# Mutational steps in a minibinder designed against a cystatin domain

The target was a cystatin domain-containing protein from Rhabditomorpha, and the sequence used may be a single domain of it.

Target sequence: MVGGHTEQDPTKKEYTDFAWKAVKGINDQASNNGPYYYVPIKVVKATTQVVAGLSTNLEVLVGESTCKKGELQAHEISASNCQAKEGGSRALYKVNIWEKPWENFEQFNVEKIRDVAANEQI

Starting 91-residue minibinder: MKKISKEEFEEILAEFLEKFENKIQEIKENPDLSPEELREVYKELMRNLKYEMYDIIKENPDEFDEEQIKQFEVFFKWLVRRFGIELGLDD

The predicted pose of the binder on its target:
Amino acid sequence: MVGGHTEQDPTKKEYTDFAWKAVKGINDQASNNGPYYYVPIKVVKATTQVVAGLSTNLEVLVGESTCKKGELQAHEISASNCQAKEGGSRALYKVNIWEKPWENFEQFNVEKIRDVAANEQI
Amino acid sequence: MKKISKEEFEEILAEFLEKFENKIQEIKENPDLSPEELREVYKELMRNLKYEMYDIIKENPDEFDEEQIKQFEVFFKWLVRRFGIELGLDD
Repeated sequence: MVGGHTEQDPTKKEYTDFAWKAVKGINDQASNNGPYYYVPIKVVKATTQVVAGLSTNLEVLVGESTCKKGELQAHEISASNCQAKEGGSRALYKVNIWEKPWENFEQFNVEKIRDVAANEQI
Repeated sequence: MKKISKEEFEEILAEFLEKFENKIQEIKENPDLSPEELREVYKELMRNLKYEMYDIIKENPDEFDEEQIKQFEVFFKWLVRRFGIELGLDD
């Protein structure tokens, strides 16, 4: 039997950490071929669902950063060295993380929901 | 006795996770708990869950191998950490 969705506090560090892991996959998408990396700005929503393991669904606001792809590799960007630029393009992404900790299994899936205007409050 | 299948093992873990999540939700919806009362309720819930896990293993001595018992323990530690964070009890 599949459990229902449970609302979670999106500000918890666990979800920010998931967002930074997910953004590497976001930057690898062919549609994101611009010269700068996207970085997470904010986890807007978090829910969990019991499945075979735990499924975590995040809505993550990402934004164009000041970090050029040719100067850093995707695995080198982090909150300490890469910041979203003001006025850069922004997008909202759905991130799913499926965990089975007893098998050391973690699977990420990312999907763009929509673009977000620079002046939109979200 | 026959060994538990991977699917049966995962169903047991899913049932534990679902039961536990329901109990955590009940705790979160109780406005009368102080931070110290929350910690005590959580501690008792963890103790009871641990007993239930080991009771299942004890009642089915031929169904679980050493690796699955270890997986149960990894699952338990993950639950403790995950739900402690959800309740604001850990960093």

The site comprised a strand surface bearing target V50 and L54, the nearby T6, and a turn running from target K100 through P101 and W102 to E103. The binder faced it with helices 1 and 3.

All structures and binding outcomes were computed, not measured. Each step mutated the reference, meaning the best design so far, and was compared with it.

## Step 1: Q71F+W78V

In the model, Q71F+W78V appeared to leave the binder far worse at binding, and it was discarded. In helix 3, binder Q71 had rested against target W102, and binder W78 against target L54 and P101. The variant could not be placed reliably. Valine may have left a cavity, but the two effects were not separable.

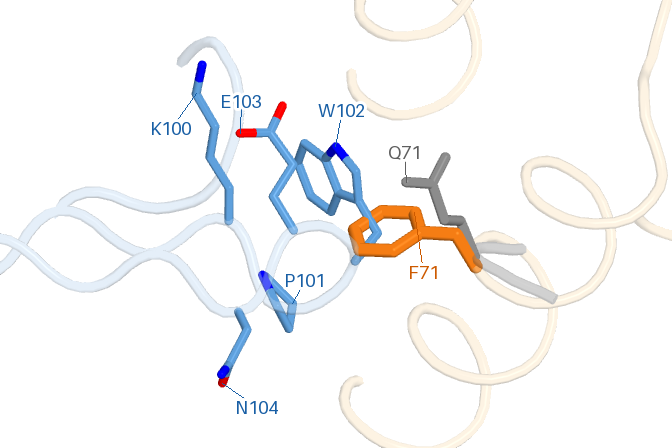
Q71F overlaid on the earlier pose near target P101, W102 and E103, with the old side chain gray, the new one orange and target residues blue. Each close-up shows one of several predicted models, with close polar atoms joined by dashes; some don't hold up in repeat predictions, and the text doesn't count them.

## Step 2: L17K+K28R+E86L

The L17K+K28R+E86L variant was predicted to be a far worse binder than the reference, which was retained. Binder L17, in helix 1, had lain on target V50 and L54, while binder K28 and E86 only grazed target Q8. No dependable complex emerged. Putting a charge against that hydrophobic patch was a plausible cause.

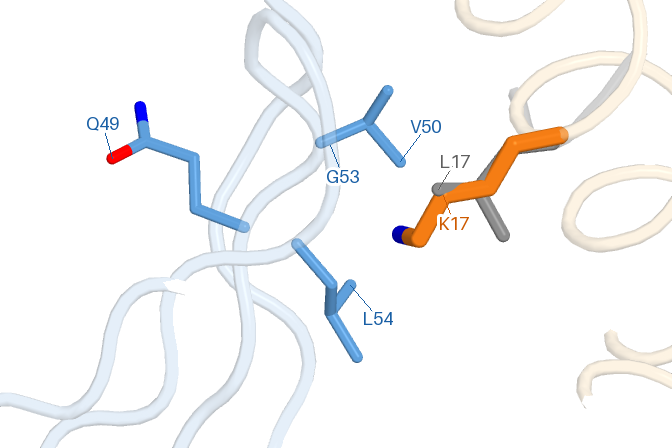
L17K overlaid on the earlier pose beside target V50, G53 and L54.

## Step 3: E21N

With E21N, predicted binding came out stronger, and this variant became the reference. Like the glutamate, the helix 1 asparagine hydrogen-bonded to target T6. Elsewhere, binder L17 reached target G53, binder W78 reached target E99, and binder R82 hydrogen-bonded to target T56. A shorter, neutral side chain may have let the helices settle closer.

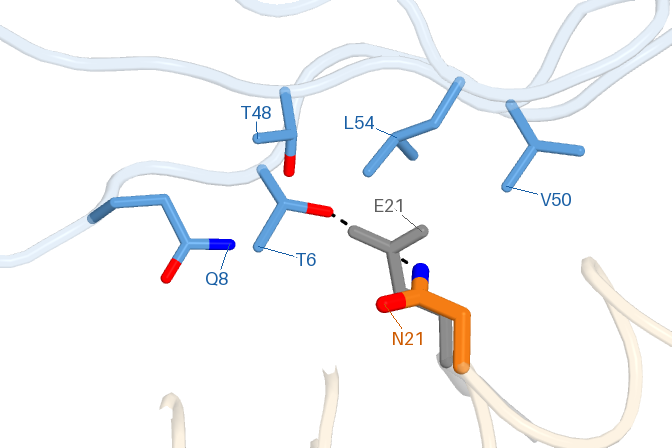
E21N with target T6, V50 and L54.

## Step 4: E86M

The E86M mutant was classed as reducing predicted affinity and was dropped. In the new reference, binder E86 of helix 3 both touched target Q8 and hydrogen-bonded to it. Methionine kept only the packing, suggesting that the glutamine was better served by a polar partner.

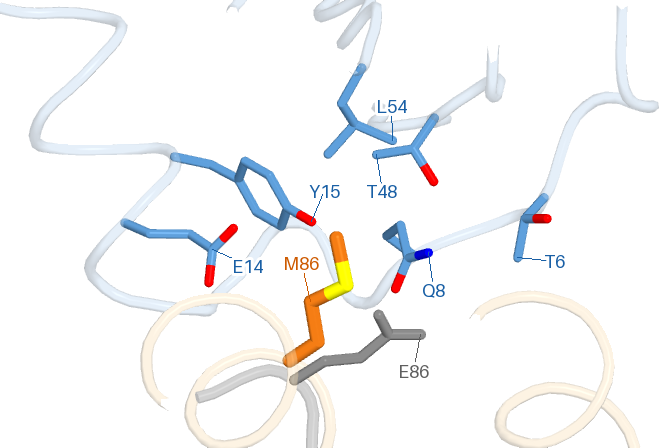
E86M with target Q8, E14 and Y15.

## Step 5: N21Y+I85Q+D91Q

N21Y+I85Q+D91Q appeared to weaken modelled binding and was not kept. Binder Y21 retained the bond to target T6, added hydrogen bonds to target T48, and lay against target V50 and L54. Binder position 85 remained peripheral and position 91 stayed clear of the target. However, the salt bridges from binder K6 and E10 to target E103 and K100, respectively, disappeared. The bulky ring may have gained local contacts by shifting the binder.

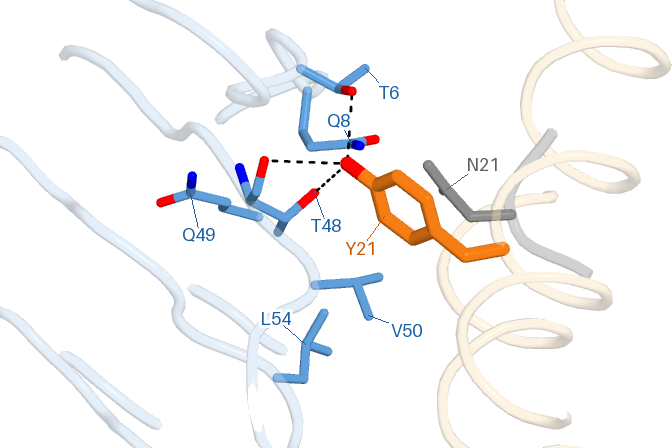
N21Y with target T6, T48, V50 and L54.

## Step 6: N21Y+Q25V

The N21Y+Q25V variant was a far worse predicted binder and was rejected. The tyrosine made similar contacts, but binder V25 scarcely reached target T6, which the glutamine had packed against. Binder V74 left target W102, and binder E86 approached the like-charged target E14. Any of these changes could have contributed.

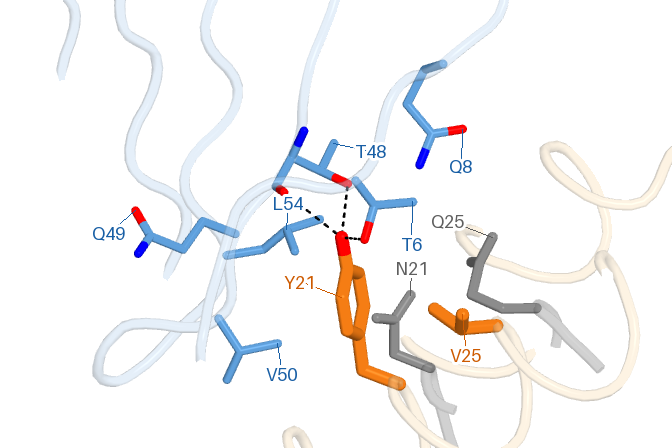
N21Y+Q25V with target T6, Q8, T48 and V50.

## Step 7: K6S+N21M+W78L

With K6S+N21M+W78L, computed binding came out far weaker, leaving the reference unchanged. No reliable pose was found. The mutations removed the lysine that paired with target E103, the amide that bonded to target T6, and the indole that spanned target L54, E99 and P101. As in step 1, shrinking binder W78 was a possible cause.

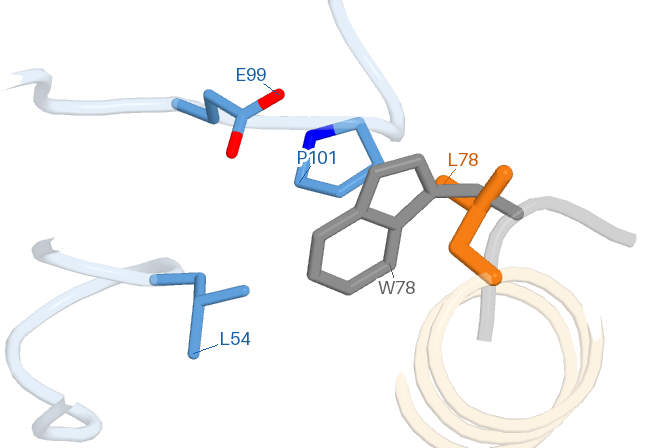
W78L with target L54, E99 and P101.

## Step 8: E10A+L13P+Q71M

The E10A+L13P+Q71M mutant was classed as roughly neutral for predicted affinity and was not adopted. Binder P13 and M71 still lay against target W102, now joined by binder L17. The alanine gave up a salt bridge to target K100 but also removed a charge near target E103. These effects may have cancelled, although proline generally strains a helix.

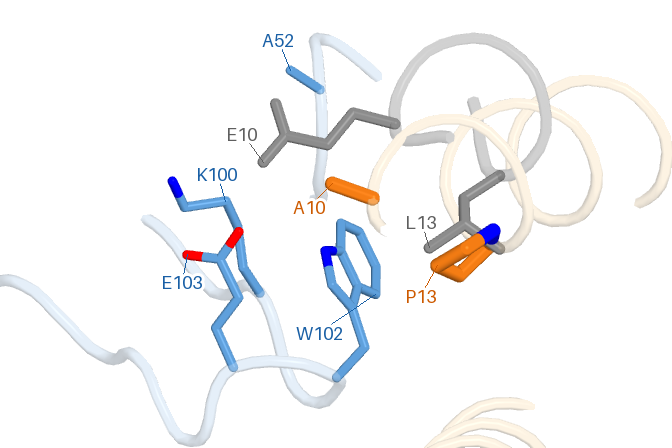
E10A+L13P with target K100, W102 and E103.

## Step 9: W78F

In the model, W78F appeared to leave the binder worse at binding, so tryptophan stayed. Phenylalanine still covered target L54 and P101 but lost both packing and a hydrogen bond with target E99. Binder R82 switched from target T56 to Y15. The smaller ring, which has no NH donor, probably fitted this site less well.

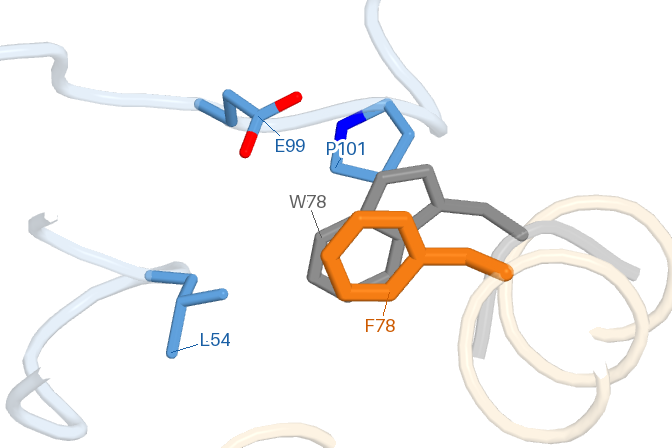
W78F with target L54, E99 and P101.

## Step 10: L17I

The L17I variant was predicted to be a far worse binder and was discarded. The leucine had fitted against target V50, G53 and L54, whereas the variant had no trustworthy pose. Since isoleucine is similarly hydrophobic but branches nearer the backbone, shape appeared to matter here.

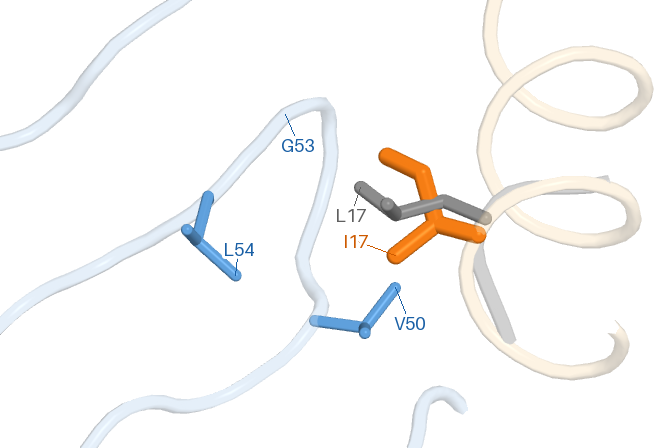
L17I overlaid on the earlier pose beside target V50, G53 and L54.

## Step 11: F9E

With F9E, predicted binding came out weaker, and the mutation was dropped. Binder F9, in helix 1, had only brushed target W102, and the glutamate made no lasting contact. Binder V74 also lost target W102, and binder N21 moved from target T6 to V50. The charge may have disturbed the binder's own packing.

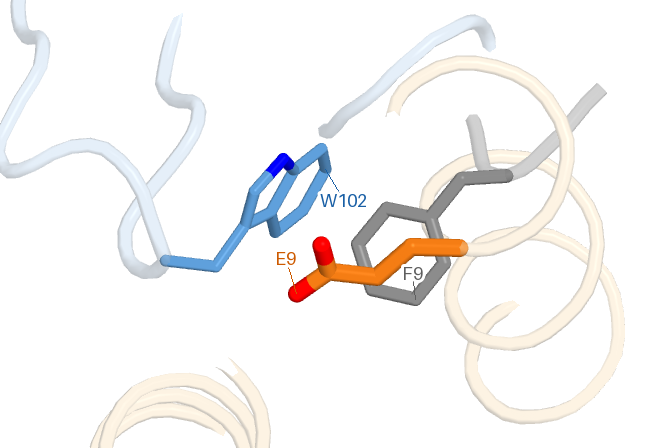
F9E with target W102.

## Step 12: A14T+E18L

The A14T+E18L mutant was classed as greatly enhancing predicted affinity and became the reference. Both helix 1 positions had previously just skimmed the target. Now binder T14, E15 and L18 met target M1, and the leucine also lay on target V50. Binder N21 traded its bond to target T6 for packing on V50. Burying more hydrophobic surface probably helped, though neither mutation was tested alone.

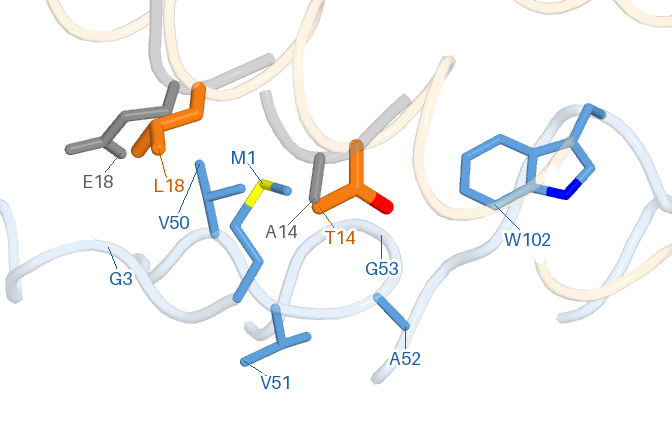
A14T+E18L with target M1, G3, V50 and V51.

## Step 13: K28R+W78F+I85Q

K28R+W78F+I85Q appeared to weaken modelled binding and was not kept. Binder R28 gained hydrogen bonds to target Q8 and the backbone of target E7. However, binder F78 could not hydrogen-bond to target E99, and binder position 85 lost its backbone bond to target K12. Given step 9, W78F was a likely contributor.

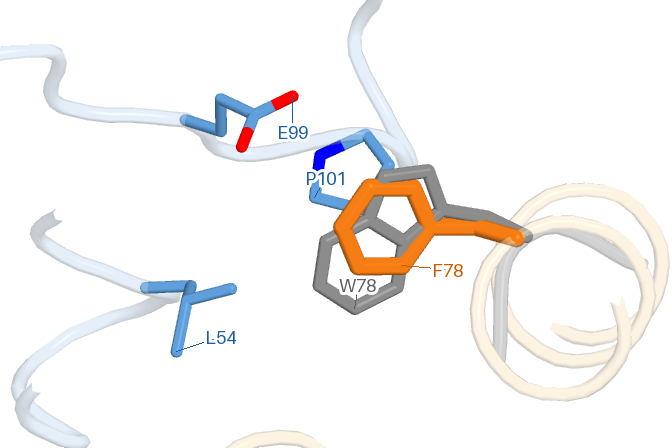
W78F with target L54, E99 and P101.

## Step 14: W78F

Tested alone on the current reference, W78F again gave a worse predicted binder and was rejected. The ring touched target E99 and P101 but lost target L54 and the hydrogen bond to E99. Binder R82 again released target T56. The preference for the larger indole thus persisted in a second background.

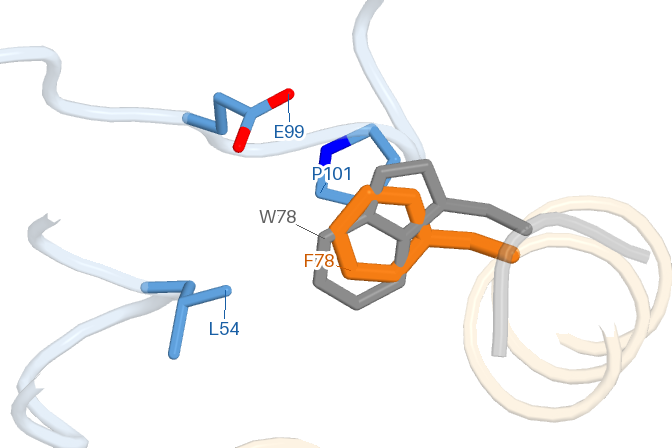
W78F beside target L54, E99 and P101.

## Step 15: F75L+I85Q

With F75L+I85Q, predicted binding came out about equal, and the reference stood. In helix 3, binder L75 still rested on target W102, and binder Q85 kept the backbone bond to target K12. Binder W78 lost target E99, and binder R82 exchanged target T56 for Y15. That these losses were tolerated suggested that hydrogen bonds alone did not explain the preference for W78.

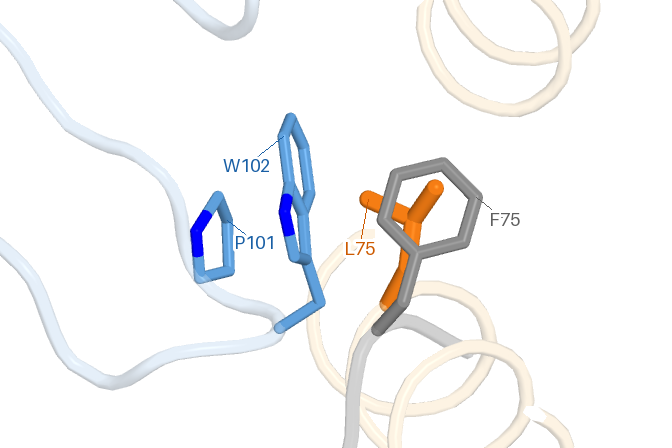
F75L with target P101 and W102.

## Step 16: N21Y+L38K

The N21Y+L38K mutant was classed as reducing predicted affinity and was dropped. Binder position 38, in helix 2, lay away from the target before and after. The tyrosine again engaged target T6, T48, V50 and L54, but binder I85 and E86 lost target K12 and Q8, respectively. Its local gains may once more have displaced other contacts.

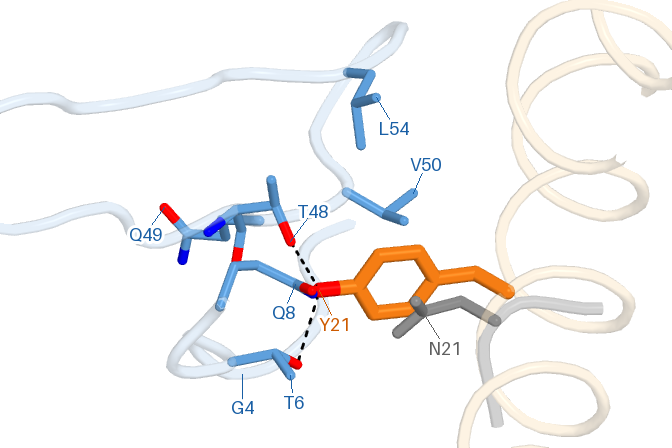
N21Y with target T6, T48, V50 and L54.

## Step 17: F9I+V74I+I85Q

In the model, F9I+V74I+I85Q appeared to leave the binder better at binding, and it became the reference. Binder I74 reached target P101, which the shorter valine had only grazed. Binder Q85 gave up the backbone bond to target K12 and packed on target E14, while binder I9 remained marginal to target W102. Binder T14 gained a hydrogen bond to the backbone of target G53. Closer packing may have helped, but no single mutation could be credited.

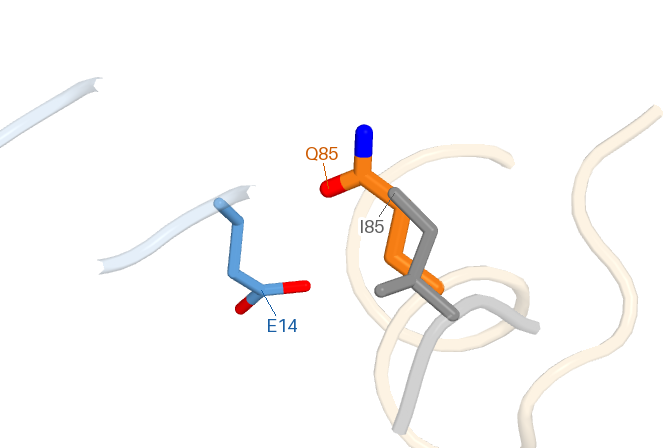
I85Q with target E14.

## The resulting design

The best design came from step 17 and carried F9I+A14T+E18L+N21 substitution E21N+V74I+I85Q. It was predicted to bind far better than the starting design, with a confidently modelled interface.

Final sequence: MKKISKEEIEEILTEFLLKFNNKIQEIKENPDLSPEELREVYKELMRNLKYEMYDIIKENPDEFDEEQIKQFEIFFKWLVRRFGQELGLDD

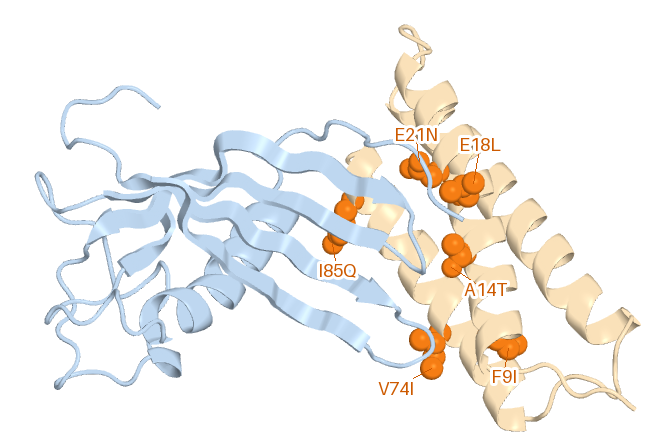
The final complex, with the target pale blue, the binder pale orange and side chains that differ from the start as orange spheres.

## What the predictions favored

The predictions favored a hydrophobic center, with leucine at binder position 17 against target V50, G53 and L54, and tryptophan at position 78 across target L54, E99 and P101. Binder T14 and L18 together extended the interface over target M1 and V50. Binder L13, Q71 and F75 surrounded target W102 and tolerated some substitution in combination, while binder I74 covered target P101.

Polar side chains suited the rim. Binder position 21 did best with a small, neutral asparagine, and binder E86 with its hydrogen bond to target Q8. In the final model, binder R82 formed salt bridges with target E14 and E99, and binder E10 with target K100.

The predictions argued against a smaller residue at binder position 78, isoleucine at 17, glutamate at 9 and methionine at 86. Lysine at 17 and tyrosine at 21 appeared only alongside other mutations, but always in weaker predicted binders, despite the tyrosine's added contacts.